# Designing a minibinder against an NAD-dependent epimerase/dehydratase domain

The target is an NAD-dependent epimerase/dehydratase domain-containing protein from Streptosporangiaceae, and the sequence shown may be just one of its domains. The binding site spans a β-strand, neighboring helices and several loops.

Target sequence: MPLRPVSIYGSTKACGEFQTATVLGGAVRSYAIVRYFSVYGEPQVIKENSHSWVVAWFCMRAALGLPLQLNGGGHQVRDLVHVDDIATGTLHTLIEPAAHNQTLNLGTGTGTTIRQIAELVRRHYRDATVTDTPRPPGDPLGGYACTRRMTELLGWQPSISVTEGVARYAGWLKETPSAIPAWLRQPAAA

Starting binder, 64 residues: MSKKKKFRVRVKPSDDEDIMWLIARFEEDGEIVLDGEMPKNLLKKLIEMLGRDNSILEIDEDDL

Backbone model:
């Protein structure tokens, strides 16, 4: 049975659907369910018409001398978790018996604004400028994880701060300029 | 002493950055079945980490 519900909020909806299938499926000794938050980090690249991966987006724009655009002042909040920490936390979940039959949020438990991310990126791209644009209708303000269960059950927490994670991504991008997609290198039609 | 875990990876790479989920099933025979969807960079790191622990990986062809 496919685990993609019709809703785009996949982890919660998939968990409900999966729990039903697990009860009916029979042979499962136990399970663990993981909810991820905003994952970023090298070698993440961006897709045309998508700004979901803000660290990559801002670093690539800054590397090209393009302004960092803040929608509505950039007050949206994300729980940004470096890809290495997410991979490590997932492994802990898979091997830790206390995580069996649990649902865990893997995140930092800390909110970071889009404006703060732009400021961190500018530390690595000194000539980058910031512009403020109107907030698009329906742009969510965001949120961050409640990670109490993660730390209590796994005895583990993310170790890469957003400051360090942005530095890692920026360093990787400077060594890998081919990761910047061709469509972003083209001037806007005007 | 040298215990290998067997993982069956049924996790799909996602092009939608907002779709990231994982469900692990711990089977009675000791196999761990992973169902999920996540960005390609995370999936690759997860597979690399699983392989480092002398684990046996069975990856469905449609996932990579």
């Amino acid at each position: 049975m496919p685990l993609r519900p019709v809703s785009i909020y996949g982890s919660t909806k998939a968990c409900g659907e999966f729990q039903t299938a697990t009860v009916l499926g029979g042979a499962v000794r136990s399970y663990a369910i993981v909810r991820y938050f905003s994952v970023y980090g090298e070698p993440q690249v961006i897709k045309e018409n998508s700004h979901s991966w803000v660290v990559a987006w801002f670093c690539m724009r800054a590397a090209l001398g393009l302004p960092l655009q803040l929608n509505g002042g950039g007050h949206q909040v994300r729980d940004l978790v470096h890809v290495d920490d997410i991979a490590t936390g997932t492994l802990h979940t898979l091997i830790e018996p206390a995580a069996h039959n649990q649902t865990l949020n893997l995140g930092t438990g800390t909110g970071t604004t889009i404006r703060q991310i732009a400021e961190l990126v500018r530390r690595h791209y000194r000539d980058a400028t910031v512009t403020d644009t109107p907030r698009p209708p329906g742009d969510p303000l965001g949120g961050y994880a409640c990670t109490r269960r993660m730390t209590e059950l796994l005895g583990w927490q993310p170790s890469i701060s957003v400051t360090e994670g942005v530095a890692r991504y920026a360093g990787w991008l400077k060594e890998t300029p081919s990761a910047i997609p061709a469509w972003l290198r083209q001037p806007a039609a005007a | 002493m040298s215990k290998k875990k067997k993982f069956r990876v049924r996790v799909k790479p996602s092009d939608d950055e907002d779709i990231m989920w994982l469900i692990a099933r711990f089977e009675e025979d000791g196999e761990i079945v992973l169902d999920g969807e996540m960005p390609k960079n995370l999936l690759k790191k997860l597979i690399e980490m699983l392989g480092r622990d002398n684990s046996i990986l069975e990856i469905d062809e449609d996932d990579l």

All structures and binding outcomes here are computed, not measured. Each round makes one or more swaps in the binder and compares the result with the best design so far.

## Round 1

What do Asp15Glu, Asp35Arg and Leu42Met together do to affinity?

Prediction: They reduce it. Glu15 adds a salt bridge to target Lys47, while Arg35 makes no lasting contact. In the binder's helix, Met42 reaches target Tyr36 and Val39 but gives up Ala87. Binder Leu22 and Met38 also lose some packing. No single swap can be blamed.

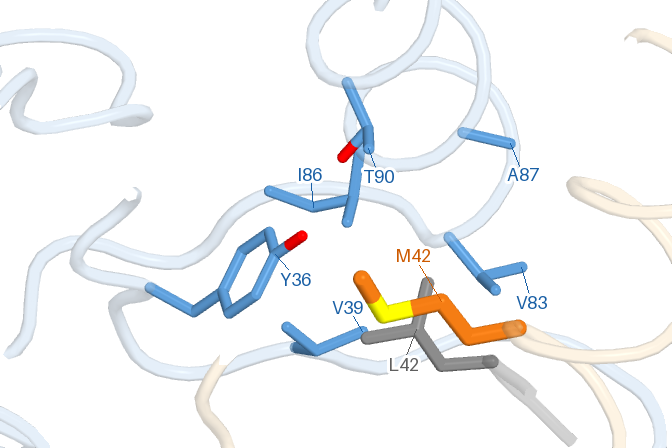
Leu42Met beside target Tyr36, Val39, Val83 and Ile86, with the old side chain gray, the new one orange and target residues blue. Each close-up shows one of several predicted models, with close polar atoms joined by dashes; a bond that most other predictions lack is treated as absent in the text.

## Round 2

Where does the Leu22Phe, Ile23Val and Leu42Lys variant stand against the best design so far?

Prediction: Far behind, with no reliable binding arrangement. Leu22 and Ile23, on the binder's second strand, normally rest against target Val34, Tyr36, Phe18 and Ile33. Lys42 would bring a charge to the nonpolar patch of target Val83, Ile86 and Ala87, a plausible but unisolated cause.

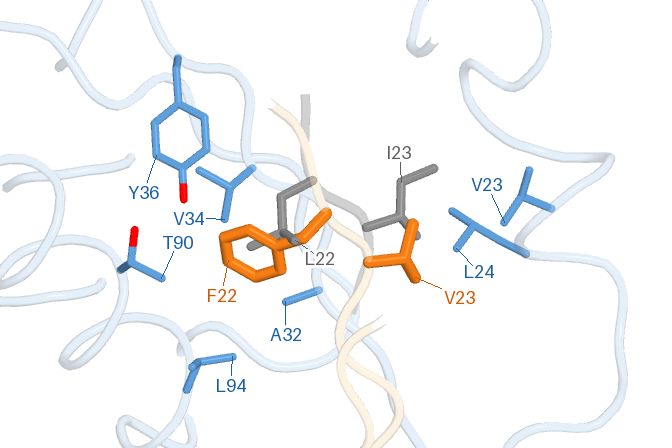
Leu22Phe and Ile23Val with target Ala32, Val34 and Tyr36.

## Round 3

Is there any binding benefit from Phe26Ser?

Prediction: None, it is a liability. Serine keeps the strand's backbone hydrogen bonds to target Arg29 and Ser30, but loses the ring's packing against Ser30, Tyr31, Ala32, Leu94 and His100. Backbone pairing alone seems insufficient here.

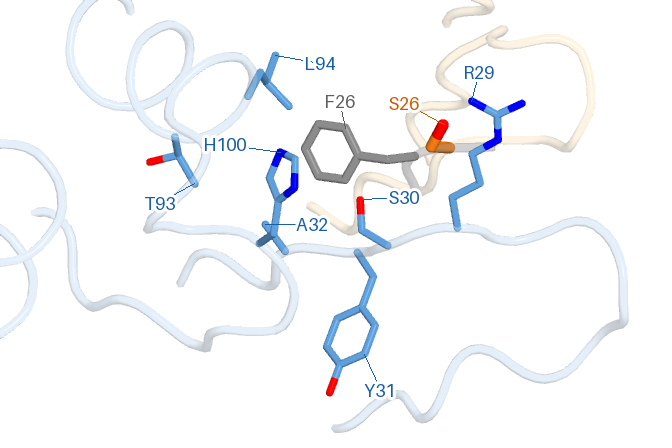
Phe26Ser with target Ser30, Tyr31, Leu94 and His100.

## Round 4

What does Lys45Trp do to affinity?

Prediction: It lowers it, and the model cannot place the binder with confidence. From the binder's helix, Lys45 lies against target Val83 and forms a salt bridge with Asp84. Bulky, neutral tryptophan cannot supply that charge pair, which may explain the loss.

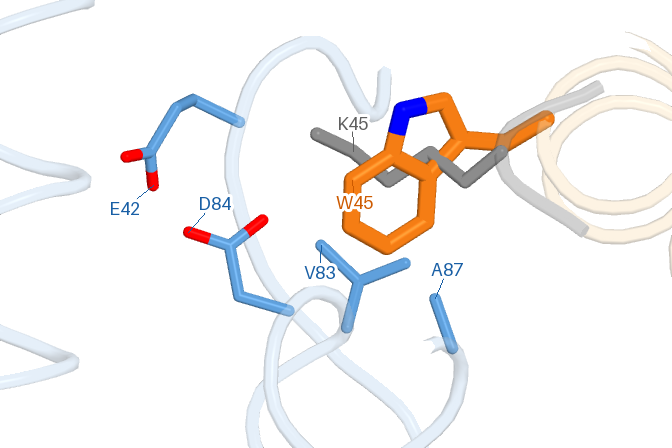
Lys45Trp with target Val83, Asp84 and Ala87.

## Round 5

Where does Lys5Arg stand against the best design so far?

Prediction: About level. In a loop near the binder's N-terminus, lysine only grazes target Ile95, whereas arginine settles against it. This extra contact apparently adds little, and the swap is not kept.

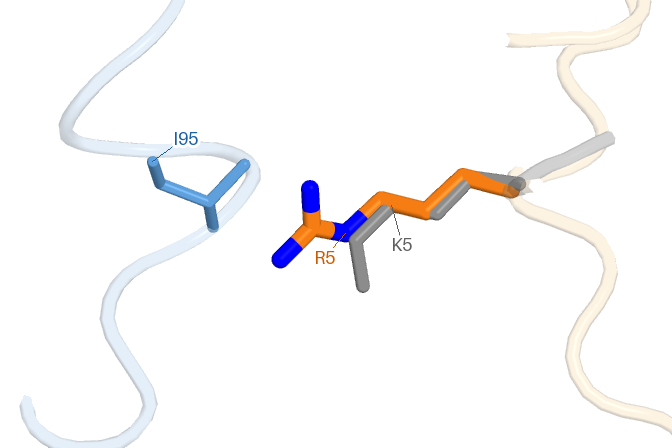
Lys5Arg beside target Ile95.

## Round 6

Does binding benefit from Phe26Leu?

Prediction: No, it suffers. Leucine retains only its backbone bond and packing with target Ser30, losing Arg29, Tyr31, Ala32, Leu94 and His100. Together with round 3, this suggests that the site needs the ring's reach and shape as well as its hydrophobicity.

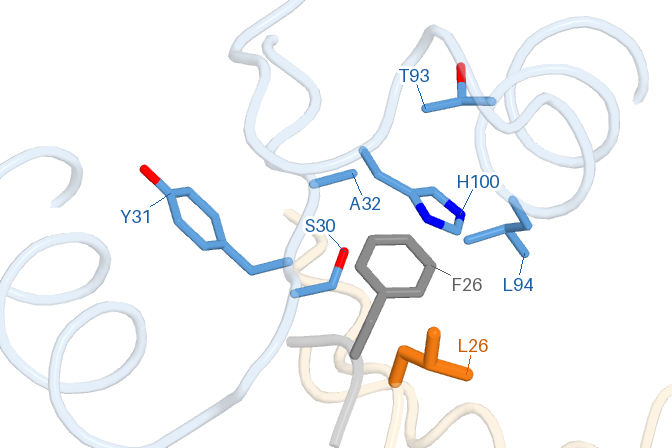
Phe26Leu with target Ser30, Tyr31, Leu94 and His100.

## Round 7

What does Met20Asn do to affinity?

Prediction: It raises it. At the start of the second strand, methionine lies against target Tyr36 and Val39. Asparagine leaves Val39 but gains a backbone hydrogen bond with Tyr36, while binder Leu42 picks up Val39 amid other small contact changes. The shorter side chain may let the strands pair further. Asn20 is carried forward.

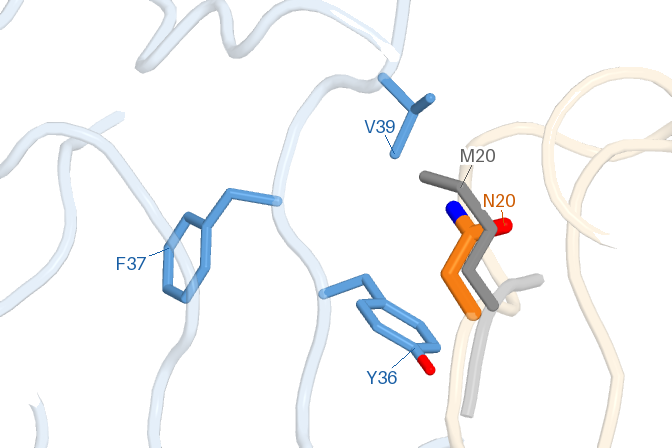
Met20Asn with target Tyr36, Phe37 and Val39.

## Round 8

Where does Leu42Ile stand against the best design so far?

Prediction: Far behind. Leucine fits among target Tyr36, Val39, Val83, Ile86 and Ala87, but isoleucine keeps only Val39. The two are equal in size and both nonpolar, so shape is the likely cause: isoleucine branches closer to the backbone.

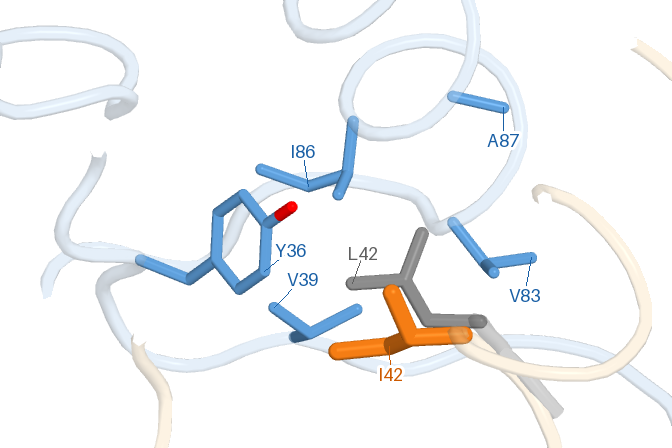
Leu42Ile with target Tyr36, Val39, Val83, Ile86 and Ala87.

## Round 9

Is there any binding benefit from Asp18Val, Leu22Ala and Ile23Leu together?

Prediction: None, the set is a liability. Loop residue 18 goes from brushing target Leu3 to no stable contact. Ala22 preserves the backbone bond to target Val34 and contact with Tyr36, while Leu23 trades target Gln19 and Ile33 for Tyr31. The binder's helix also loses some packing. The swaps' effects cannot be separated.

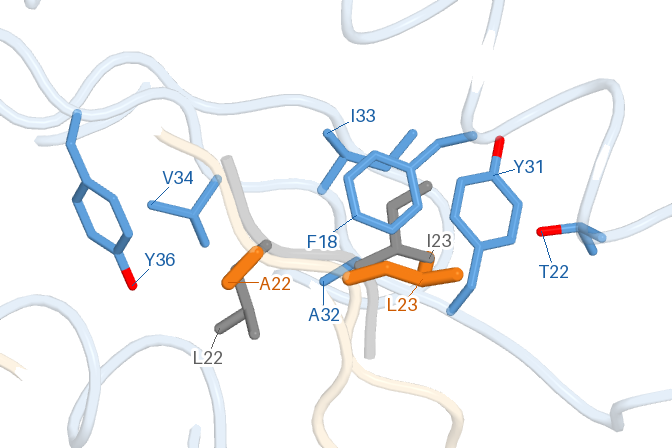
Leu22Ala and Ile23Leu with target Tyr31, Ile33, Val34 and Tyr36.

## Round 10

What does Leu22Asp do to affinity?

Prediction: It cuts it sharply, and the binder shifts. Leu22 pairs with the backbone of target Val34 and rests on Tyr36, whereas Asp22 only skims Val34 and Arg35. Binder Trp21 and Ile23 take over the backbone bonds to Tyr36 and Val34. The strand appears to slip by one residue, perhaps to avoid burying a charge.

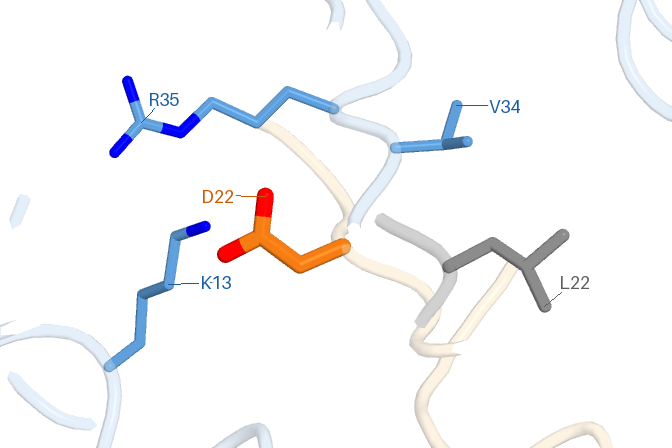
Leu22Asp with target Lys13, Val34 and Arg35, the old binder overlaid on the new pose.

## Round 11

Where does the Leu22Ile, Phe26Leu and Leu34Asn variant stand against the best design so far?

Prediction: Far behind, without a dependable model of the complex. Phe26Leu is already unfavorable alone. Here it comes with a reshaped side chain beside target Tyr36 and a polar replacement for Leu34, which meets target Leu94 from the binder's third strand. Either may add to the loss.

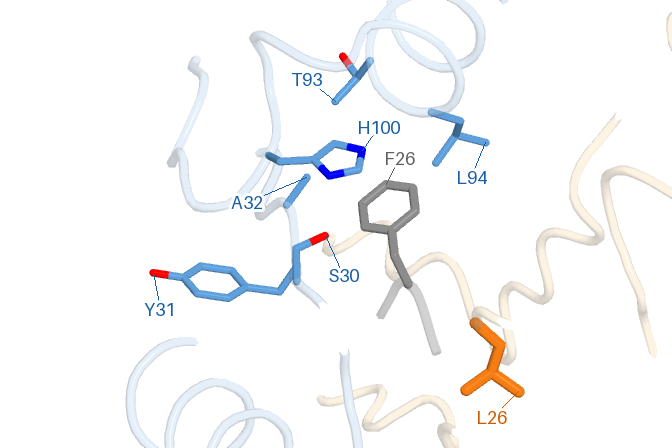
Phe26Leu with target Tyr31, Leu94 and His100, overlaid on the earlier design's pose.

## Round 12

Does binding benefit from Glu17Phe?

Prediction: No, it suffers greatly. In its loop, Glu17 hydrogen-bonds to the backbone of target Trp53. Phenylalanine lies against Val45, Ile46, Ser52 and Trp53 but cannot make that bond, and binder Asn20 and Leu22 lose their respective bond and packing with target Tyr36. The new packing seems to cost better interactions.

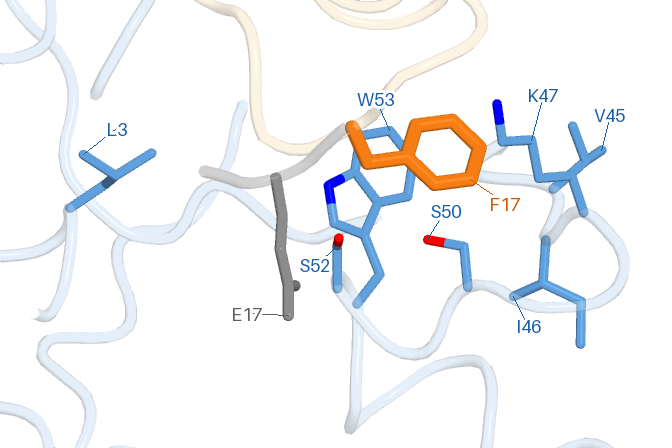
Glu17Phe with target Val45, Ile46, Ser52 and Trp53.

## Round 13

What does Glu27Met do to affinity?

Prediction: It raises it. At the end of the second strand, glutamate hardly meets the target's loop. Methionine nestles against target Ala27 and Val28, and binder Glu28 gains a backbone hydrogen bond with Ala27. An uncharged side chain probably suits these nonpolar residues better. Met27 is carried forward.

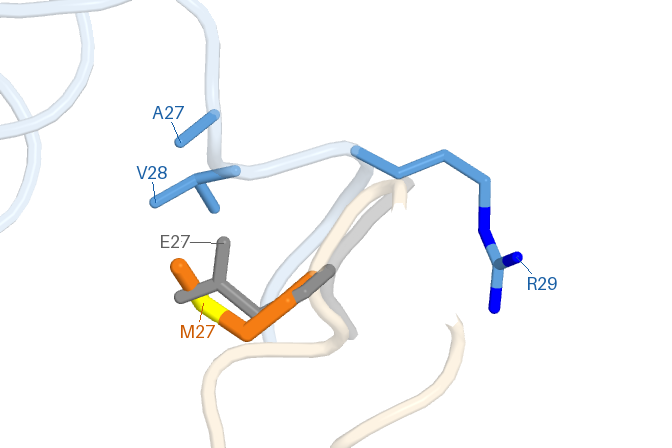
Glu27Met with target Ala27, Val28 and Arg29.

## Round 14

Where does the Asn20Val, Arg25Pro and Leu34Tyr variant stand against the best design so far?

Prediction: Far behind, with no trustworthy placement. The original residues contact target Tyr36, Val28 and Leu94, respectively. Proline lacks a backbone NH and could distort the pairing strand, but it is never tested alone.

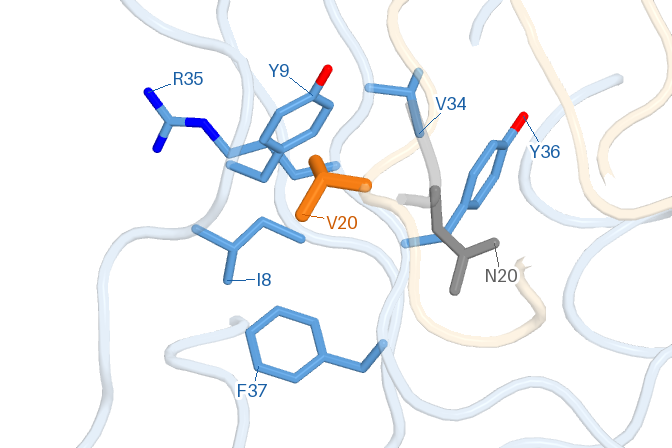
Asn20Val with target Arg35, Tyr36 and Phe37, overlaid on the earlier design's pose.

## Round 15

Is there any binding benefit from Lys12Glu, Ile19Asp and Ser55Val together?

Prediction: Yes, there is a benefit. Positions 12, in a loop, and 55, in the fourth strand, have no persistent target contact before or after. Loop residue Asp19 comes only into faint contact with target Lys13 and Tyr36. Nearby, binder Glu17 gains a hydrogen bond to the backbone of target Val54, and binder Trp21 meets target Glu17. The effect may be indirect, and the contacts single out no swap. All three are carried forward.

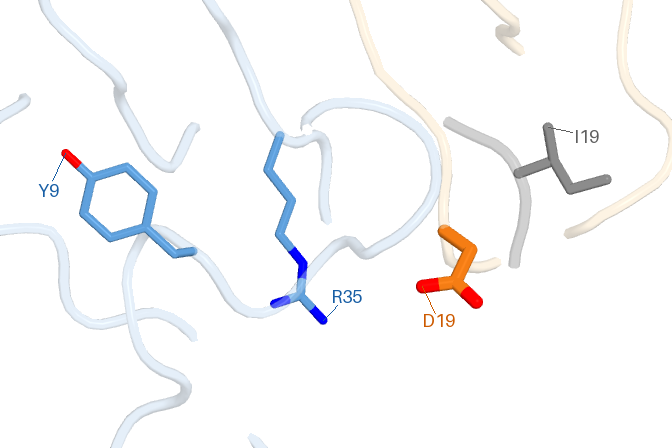
Ile19Asp with target Tyr9 and Arg35.

## Round 16

What does Pro39Leu do to affinity?

Prediction: It reduces it greatly, leaving the binder's position uncertain. Just before the binder's helix, Pro39 sits against target Val39 and Trp53. Its compact, rigid ring may both fit that spot and set up the helix in a way leucine cannot.

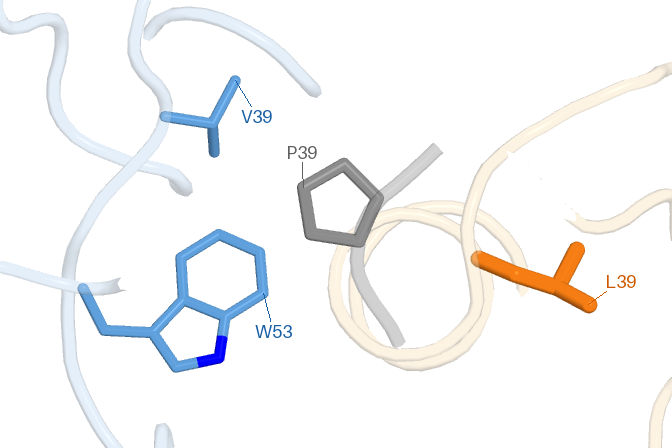
Pro39Leu with target Val39 and Trp53, overlaid on the earlier design's pose.

## The best design overall

The round 15 design carries Lys12Glu, Ile19Asp, Met20Asn, Glu27Met and Ser55Val. It is predicted to bind far better than the starting binder, and its interface is modelled with confidence.

Final sequence: MSKKKKFRVRVEPSDDEDDNWLIARFMEDGEIVLDGEMPKNLLKKLIEMLGRDNVILEIDEDDL

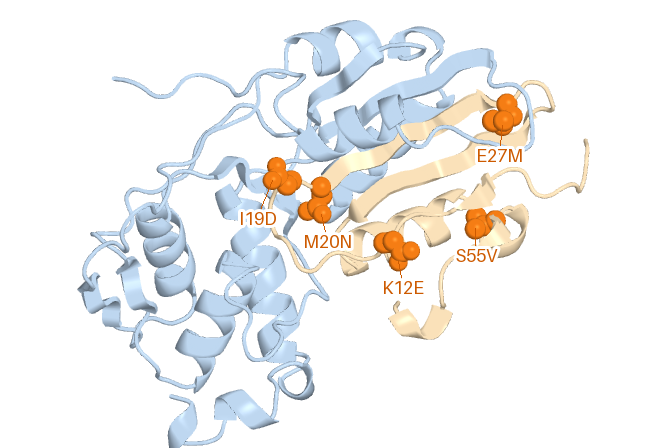
The whole final complex, with the target pale blue, the binder pale orange and side chains that differ from the start as orange spheres.

## What this target wants from a binder

The predictions favor a binder strand whose backbone, at positions 20, 22, 24, 26 and 28, pairs with the target from Tyr36 back to Ala27. Along it, they prefer asparagine to methionine at 20, a nonpolar residue such as leucine at 22, phenylalanine at 26 and methionine at 27.

Beside the strand, they favor Leu42 in the hydrophobic patch around target Val83 and Ile86, Lys45 opposite target Asp84, and Pro39 against target Trp53. Binder Glu17 supplies hydrogen bonds to the backbone of the target's Trp53 and Val54.

The predictions argue against aspartate at 22, smaller side chains at 26, isoleucine at 42, leucine at 39, and aromatic replacements for the charged residues at 17 and 45. Extra packing alone is not enough, and the favored swaps leave the strand pairing intact or extend it.